The target is a GIY-YIG domain-containing protein from a Nitrospinota bacterium.

Target sequence: MTDSGLYAIVLSLSRPKRVKVGKRGVSDFEKGTYIYIGSGRRNLSKRIARHKRSEKTFRWHIDYFRNHCRWVGALVYTDIVDECELAMRIEKAISGARHHKRFGASDCRCKGHLVFTGVTAEAAMRMIEYKI

Starting antibody Fv, numbered sequentially along each chain: VH: EVQLQESGPSLVKPSQTLSLTCSVTGDSVFFLSWSWIRKFPGNKLEYMGYIGTEDFTLYHPSLKSRISITRDTSKNQYYLQLNSVTTEDTATYYCASNRLDVWGAGTTVTVSS VL: DIVLTQSPATLSVTPGDSVSLSCRASQSVKNDLHWYQQKSHESPRLLIKYSSTLESGIPSRFSGSGSGTDFTLSINSVETEDFGMYFCQQAQEAHLTFGGGTKLEIK

Predicted structure:
């Protein structure tokens, strides 16, 4: 195993939050479940661990949002190579939405890599694990 | 090739706790999600719940107050505990893989005095 | 809960007959509808996934169709090994549910 692939980190936001996300500016985040899709080439495990940590130097859009949320878990994919495909499949699996356009999508043309759903994090993880 | 096998008592008295084990071979119980299903007399199937990655669980709403699903990665097993059983819990209990495509053989549990 | 209603409850046929079994959902399940066979003294066996996709190792005489709320399992030229119970199951929602079953029996 070369420690590479895609990941989906699952976060739960218990209260609505207004968050300044780097140069994107201030965004409103609804209470609910968020799934952030990313990848790693040689450092997948370390990148997931970094997202879990509360203290870090902020570099990515997700860093500004992470600490407002409860960490639920992470899913790893080696059979899917396209972040945009994974984001679309997760969105469909949980009947979600990508309200924050282009979030985390600097290298692609899709709607973004942050999927929102109003269902519980446990239900969302079950549906993702079942369907993908 | 994944294989599942249930084990546990065939008879449990009312008000006691039903405890079942699912032994998994051919894959690690740590990965993916694992389910418990039961079939009542009269051929009615009920999805009882699952345990997934990070040990998160989802339970049938009617069972939520008395069900527990856990796992032990060192033994490659996962478990069902159902508290305060009644005769209405008499059923054949199955463990099953993530997408319900691989099932154990089932174990029949009778709840009776 | 998404309720799945199967009909008929019992279907008596002669080997060689072609049959259709119905499953209706109380709300749309899109194509997240799956079919299982359970013979006497056996565990359930997945036949059809996602409404119409045949599981590996299942004979081609089985087929599935439908989407939304109305689904059909068809068996072309029933064989003696096909008698038993048939269940539909939805996975549109995390709380998975099964239909009440159709018993396929020899006439």

All structures here are computed rather than measured, as is every verdict on whether a change strengthens, weakens or preserves binding.

## Mutant 1: H:F56I

H: and L: mark the antibody's heavy and light chains, and unprefixed residues belong to the target. H:F56, in CDR-H2, rests against V72, E122 and M125. How does H:F56I bind compared with the starting design?

Result: It is predicted to bind more tightly, and becomes the working design. Isoleucine lets go of V72 but keeps E122 and M125, while L:H34 gains a hydrogen bond to Y130. A compact hydrophobic side chain may fit against this helix more easily than a ring.

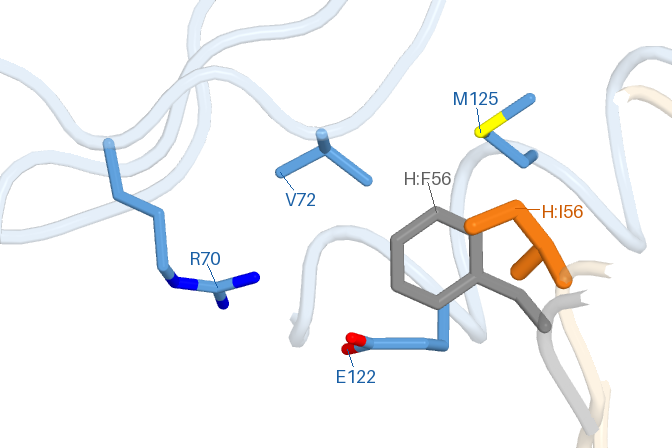
H:F56I near R70, V72, E122 and M125, with the old side chain in gray, the new one in orange and target residues in blue. Dashes in these pictures mark polar contacts in a single prediction; the description keeps to bonds found in a majority of the models.

## Mutant 2: H:R99K + L:E93S

H:R99, in CDR-H3, lies against Y130 and hydrogen-bonds to the backbone of Y130 and I132. L:E93, in CDR-L3, only grazes M127. If we make H:R99K + L:E93S, do we lose affinity?

Result: No, predicted affinity is about the same, and the working design stays. The lysine only brushes E129, Y130 and I132, the serine has no lasting contact, and H:L58 picks up A123. The arginine's hydrogen bonds appear dispensable here.

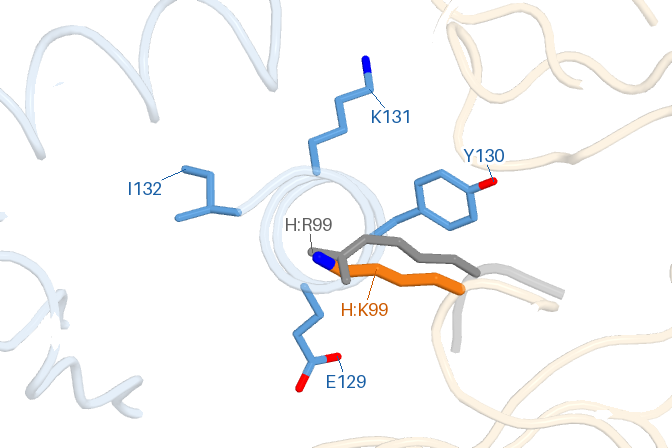
H:R99K beside E129, Y130, K131 and I132.

## Mutant 3: H:R99K + L:A91F

H:R99 holds Y130 and the backbone of I132, and L:A91 in CDR-L3 also touches Y130. True or false: H:R99K + L:A91F would favor binding over the working design?

Result: True, by prediction, and both replacements carry forward. The lysine now keeps the arginine's contacts. L:F91 lies against Y130 and K131 and hydrogen-bonds to K131 through its own backbone, though H:E54 loses a bond to the A74 backbone. The ring plausibly fills space that alanine left empty, but neither replacement is tested alone.

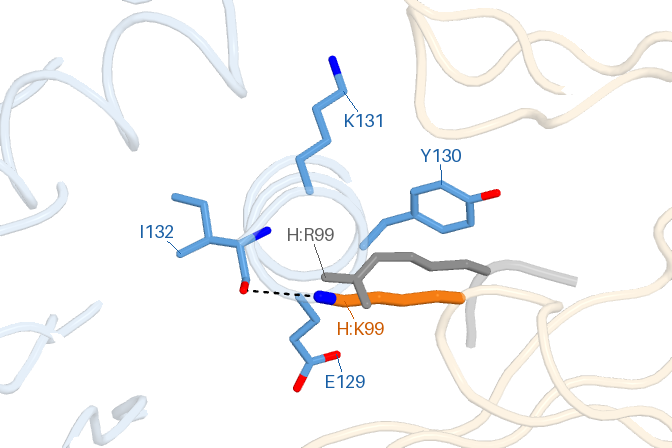
H:R99K with E129, Y130, K131 and I132 around it.

## Mutant 4: H:S33I + H:K99A

H:S33, in CDR-H1, hydrogen-bonds to E129, while H:K99 engages Y130 and I132. How does H:S33I + H:K99A compare with the working design?

Result: It is predicted to bind far more weakly and is dropped. The complex has no reliable structure, so there are no contacts to read. Isoleucine may crowd E129, or alanine may be too short to hold the end of the target chain.

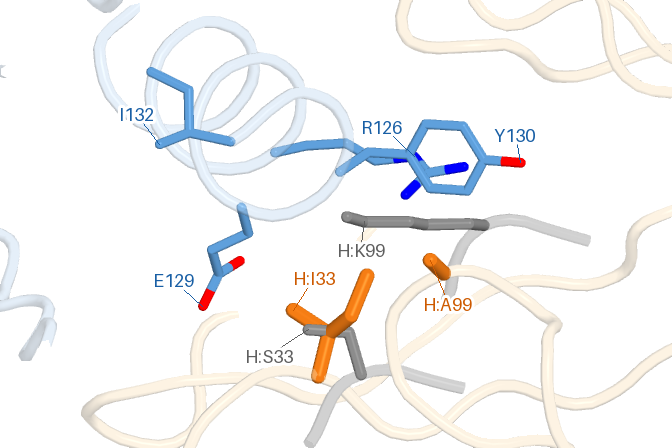
H:K99A and H:S33I with R126, E129, Y130 and I132.

## Mutant 5: L:K30Y + L:F91W

L:K30, in CDR-L1, skims S95 on a target loop, and L:F91 sits against Y130 and K131. Does L:K30Y + L:F91W cost us affinity?

Result: Yes, predicted affinity falls sharply, so neither is kept. Again the binding arrangement is too uncertain to interpret. Tryptophan may be too large for the space beside Y130, although the new tyrosine could also be responsible.

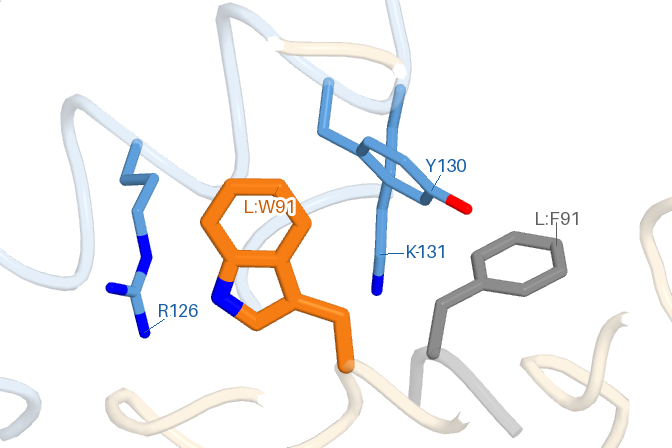
L:F91W near R126, Y130 and K131.

## Mutant 6: L:A94I

L:A94, in CDR-L3, nestles against A123, R126 and M127 on the target helix. True or false: L:A94I would improve on the working design's binding?

Result: False; it is expected to weaken binding and is set aside. Isoleucine touches the same residues, but L:F91 loses its backbone hydrogen bond to K131. The extra bulk probably nudges the loop without reaching any new partner.

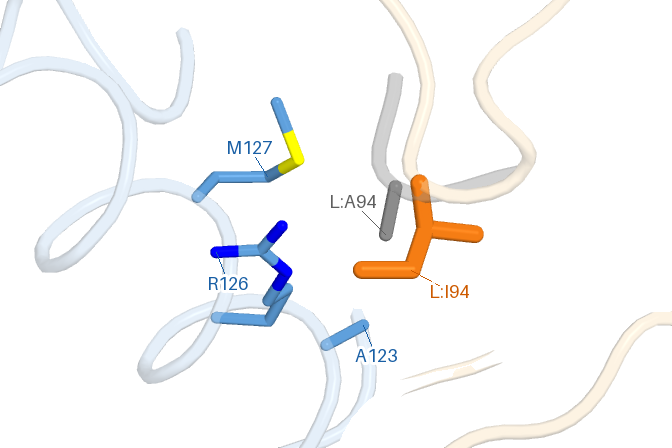
L:A94I against A123, R126 and M127.

## Mutant 7: H:F31K + H:Y50W

H:F31, in CDR-H1, has no stable contact with the target. H:Y50, in CDR-H2, leans on R126 and hydrogen-bonds to its backbone and to E129. How does H:F31K + H:Y50W bind relative to the working design?

Result: It is predicted to bind more tightly and becomes the working design. Tryptophan trades the hydrogen bonds for broad packing across M125, R126 and E129. H:L58 adds E122 and A123, and H:E54 regains the A74 backbone, while H:K99 loses its backbone bond to Y130. H:K31 makes no steady contact, so the wider ring is the likelier cause, though the two are not separated.

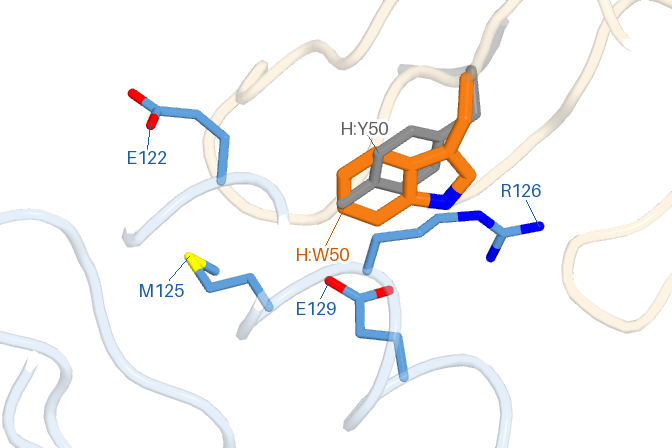
H:Y50W alongside E122, M125, R126 and E129.

## Mutant 8: H:S33A + H:E54V

H:S33 hydrogen-bonds to E129. H:E54, in CDR-H2, meets a target strand, touching G73 and bonding to the A74 backbone. If we make H:S33A + H:E54V, do we lose affinity?

Result: No, computed affinity holds roughly steady, and the working design is unchanged. Alanine scarcely reaches E129, and valine turns to M125. H:T53 swaps packing against L75 for E129, and H:I56 reaches V72. New packing may offset the lost hydrogen bonds.

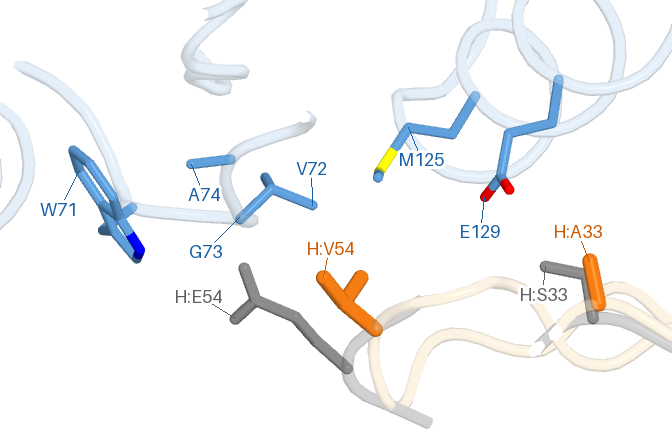
H:E54V and H:S33A with W71, V72, G73, A74, M125 and E129.

## Mutant 9: L:F91Y

In the working design, L:F91 presses against Y130 and K131. True or false: L:F91Y would favor binding?

Result: False; the prediction is weaker binding, and phenylalanine stays. Tyrosine lies against R126, M127 and Y130 and bonds to K131 through its backbone. L:A94 loses A123 and R126, and H:L58 loses E122. Making room for the hydroxyl seems to shift the ring and disturb its neighbors.

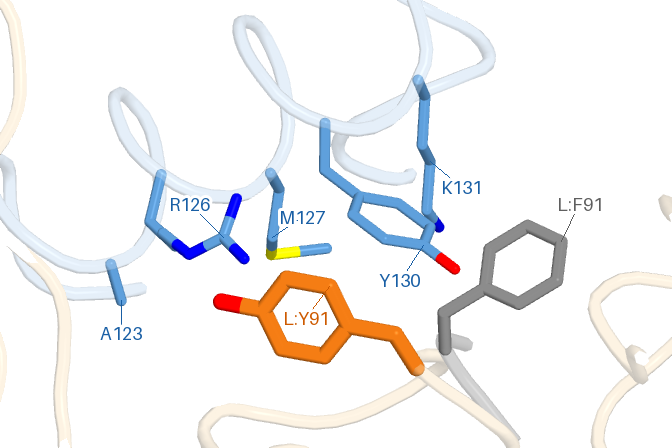
L:F91Y among A123, R126, M127, Y130 and K131.

## Mutant 10: H:E54V

H:E54 contacts G73 and the backbone of A74. How does H:E54V alone compare with the working design?

Result: It is predicted to bind about as well and is not adopted. Valine again settles on M125 and H:I56 gains V72, while H:L58 loses A123. This position apparently accepts either a polar link to the strand or hydrophobic contact with the helix.

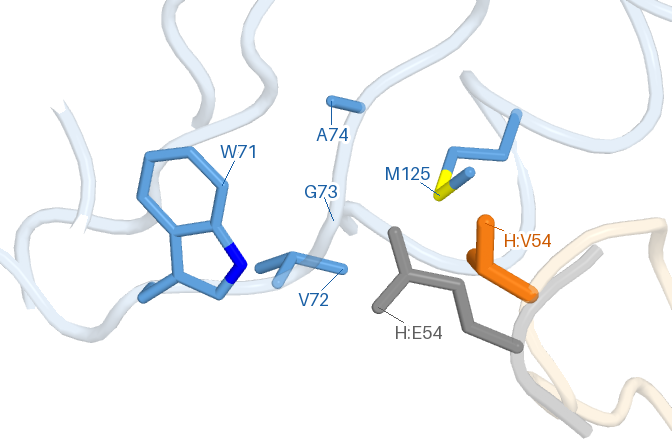
H:E54V near W71, V72, G73, A74 and M125.

## Mutant 11: H:W50F + L:F91M

H:W50 spans M125, R126 and E129, and L:F91 covers Y130 and K131. Do we lose affinity with H:W50F + L:F91M?

Result: Yes, modelled affinity falls, and the pair is discarded. H:F50 reaches only R126. L:M91 touches R126 and Y130, and both its backbone and that of L:Q92 bond to K131. H:L58 loses E122 and A123, and H:N98 stops packing against E129. Reduced coverage of the helix is a likely cause, though either replacement could be to blame.

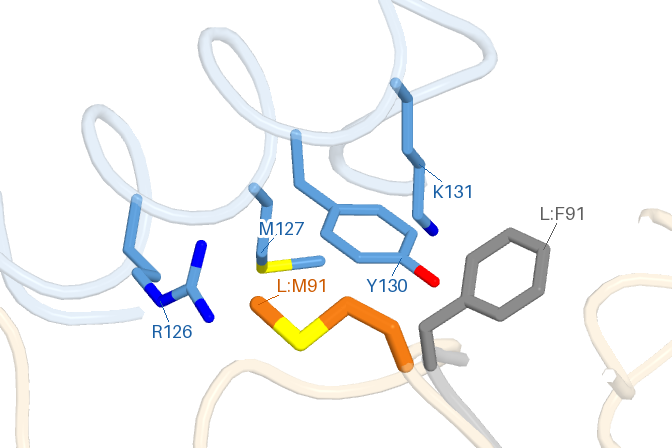
L:F91M beside R126, M127, Y130 and K131.

## Mutant 12: H:E54V + L:E93T

H:E54 sits against G73 and bonds to the A74 backbone, while L:E93 just brushes M127. True or false: H:E54V + L:E93T would strengthen binding?

Result: False; predicted binding is essentially unaffected, so the working design stands. Valine moves to M125, H:I56 gains V72 and H:T53 loses L75. Threonine is as marginal as the glutamate was, suggesting that L:93 contributes little directly.

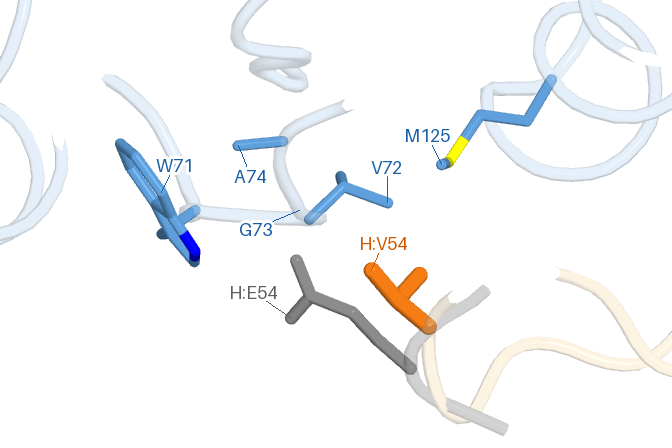
H:E54V with W71, V72, G73, A74 and M125 nearby.

## Mutant 13: H:T53S + L:L96I

H:T53, in CDR-H2, touches L75 and hydrogen-bonds to E129 through its side chain and backbone. L:L96, in CDR-L3, rests on Y130. How does H:T53S + L:L96I bind compared with the working design?

Result: It is expected to bind much the same and is not carried forward. Serine keeps the bonds to E129 but gives up L75, and isoleucine still meets Y130. L:H34 loses its bond to Y130, while H:L100 gains packing there and the L:Q92 backbone bonds to K131. These conservative replacements seem to preserve the chemistry that matters.

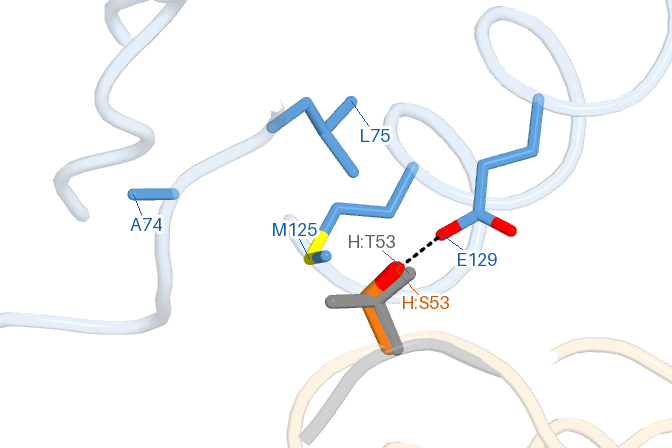
H:T53S near A74, L75, M125 and E129.

## Mutant 14: L:F91D

L:F91 lays its ring against Y130 and K131. If we make L:F91D, do we lose affinity?

Result: Yes, predicted affinity drops steeply, and the mutant is dropped. Aspartate touches and hydrogen-bonds to Y130, and its backbone bonds to K131. However, L:H34 loses its bond to Y130 and H:N98 its packing against E129. The new bonds probably cannot repay the cost of burying a charge in place of a hydrophobic ring.

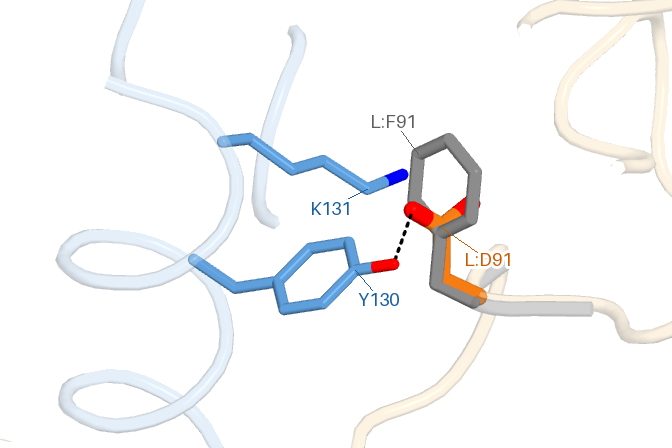
L:F91D next to Y130 and K131.

## Mutant 15: L:D32I + L:A94S

L:D32, in CDR-L1, forms a salt bridge with K131, and L:A94 fits against A123, R126 and M127. True or false: L:D32I + L:A94S would favor binding?

Result: False; the pair is predicted to weaken binding and is not kept. Isoleucine touches K131 but cannot pair with its charge, and serine only grazes A123. L:F91 shifts from K131 toward R126 and M127, and the L:Q92 backbone bonds to K131. L:L96 loses Y130, and H:L58 loses E122. The missing salt bridge, the looser packing or both could explain the decline.

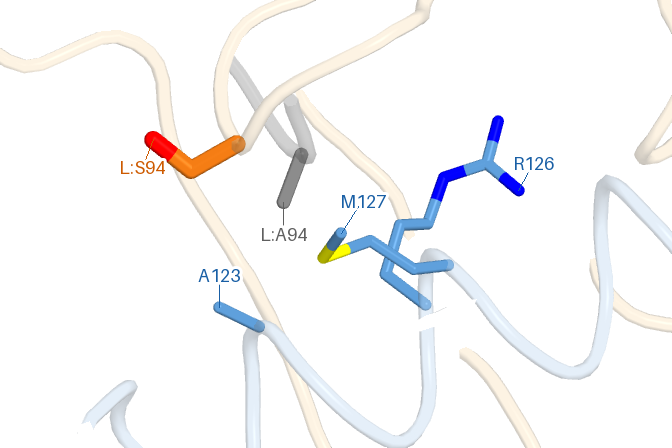
L:A94S near A123, R126 and M127.

## Mutant 16: H:L100Y + L:E93F

H:L100, in CDR-H3, makes only glancing contact with Y130, as L:E93 does with M127. How does H:L100Y + L:E93F compare with the working design?

Result: It is predicted to bind more weakly, and the working design remains. Tyrosine hydrogen-bonds to R126, but H:N98 loses its backbone bond to that arginine and its packing against E129. L:F93 still hardly reaches M127. The tyrosine may displace H:N98, though its effect is not isolated.

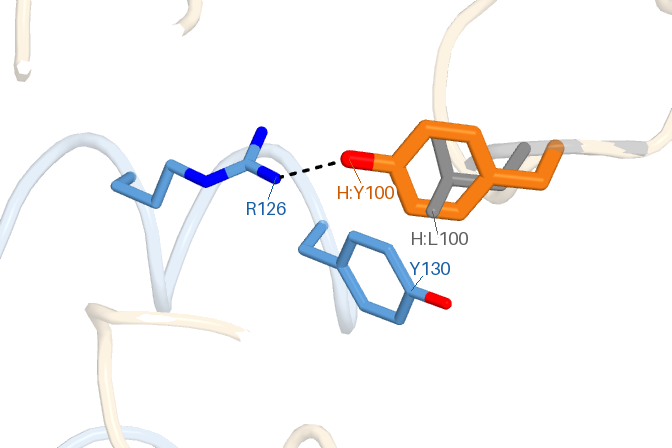
H:L100Y beside R126 and Y130.

## What this target wants

The best design is mutant 7, which carries H:F31K + H:Y50W + H:F56I + H:R99K + L:A91F. It is predicted to bind far better than the start, with a confidently modelled interface.

Final sequence: VH: EVQLQESGPSLVKPSQTLSLTCSVTGDSVFKLSWSWIRKFPGNKLEYMGWIGTEDITLYHPSLKSRISITRDTSKNQYYLQLNSVTTEDTATYYCASNKLDVWGAGTTVTVSS VL: DIVLTQSPATLSVTPGDSVSLSCRASQSVKNDLHWYQQKSHESPRLLIKYSSTLESGIPSRFSGSGSGTDFTLSINSVETEDFGMYFCQQFQEAHLTFGGGTKLEIK

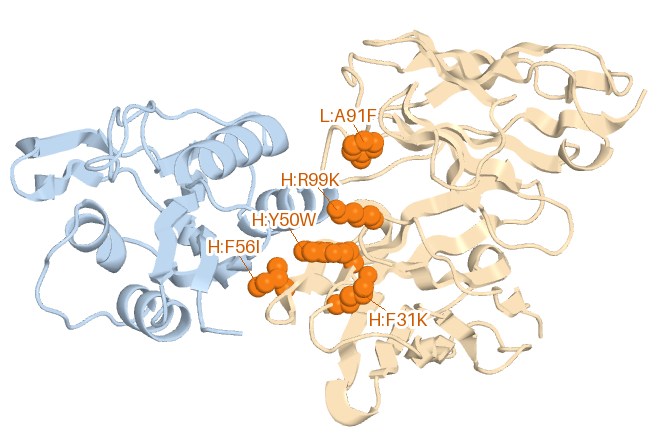
The whole final complex, with the target in pale blue, the binder in pale orange and side chains that differ from the start as orange spheres.

The predictions favor a binder that wraps the target's C-terminal helix, from E122 to K131, with close hydrophobic packing. Tryptophan at H:50 covers M125, R126 and E129, flanked by isoleucine at H:56 and leucine at H:58. Phenylalanine at L:91 suits Y130 and K131, and L:L96 adds an aliphatic contact to Y130. Alanine at L:94 is the favored fit against A123, R126 and M127.

Polar partners complete the modelled interface. H:Y47 and H:N98 bond to R126, and L:H34 and L:Q89 to Y130, although none is replaced here. The predictions also favor keeping a small hydroxyl side chain at H:53 for E129, an acid at L:32 for K131, and a long basic residue at H:99 for Y130 and the I132 backbone. There is latitude for valine at H:54, alanine at H:33, and serine or threonine at L:93.

The clearest things to avoid are aspartate or tyrosine at L:91 and isoleucine at L:94, each of which lowers predicted affinity on its own. Tryptophan or methionine at L:91, isoleucine at H:33 and tyrosine at H:100 are suspect too, though each appears only in a pair. Across these models, an added hydrogen bond is a poor trade when it disturbs the packing around the helix.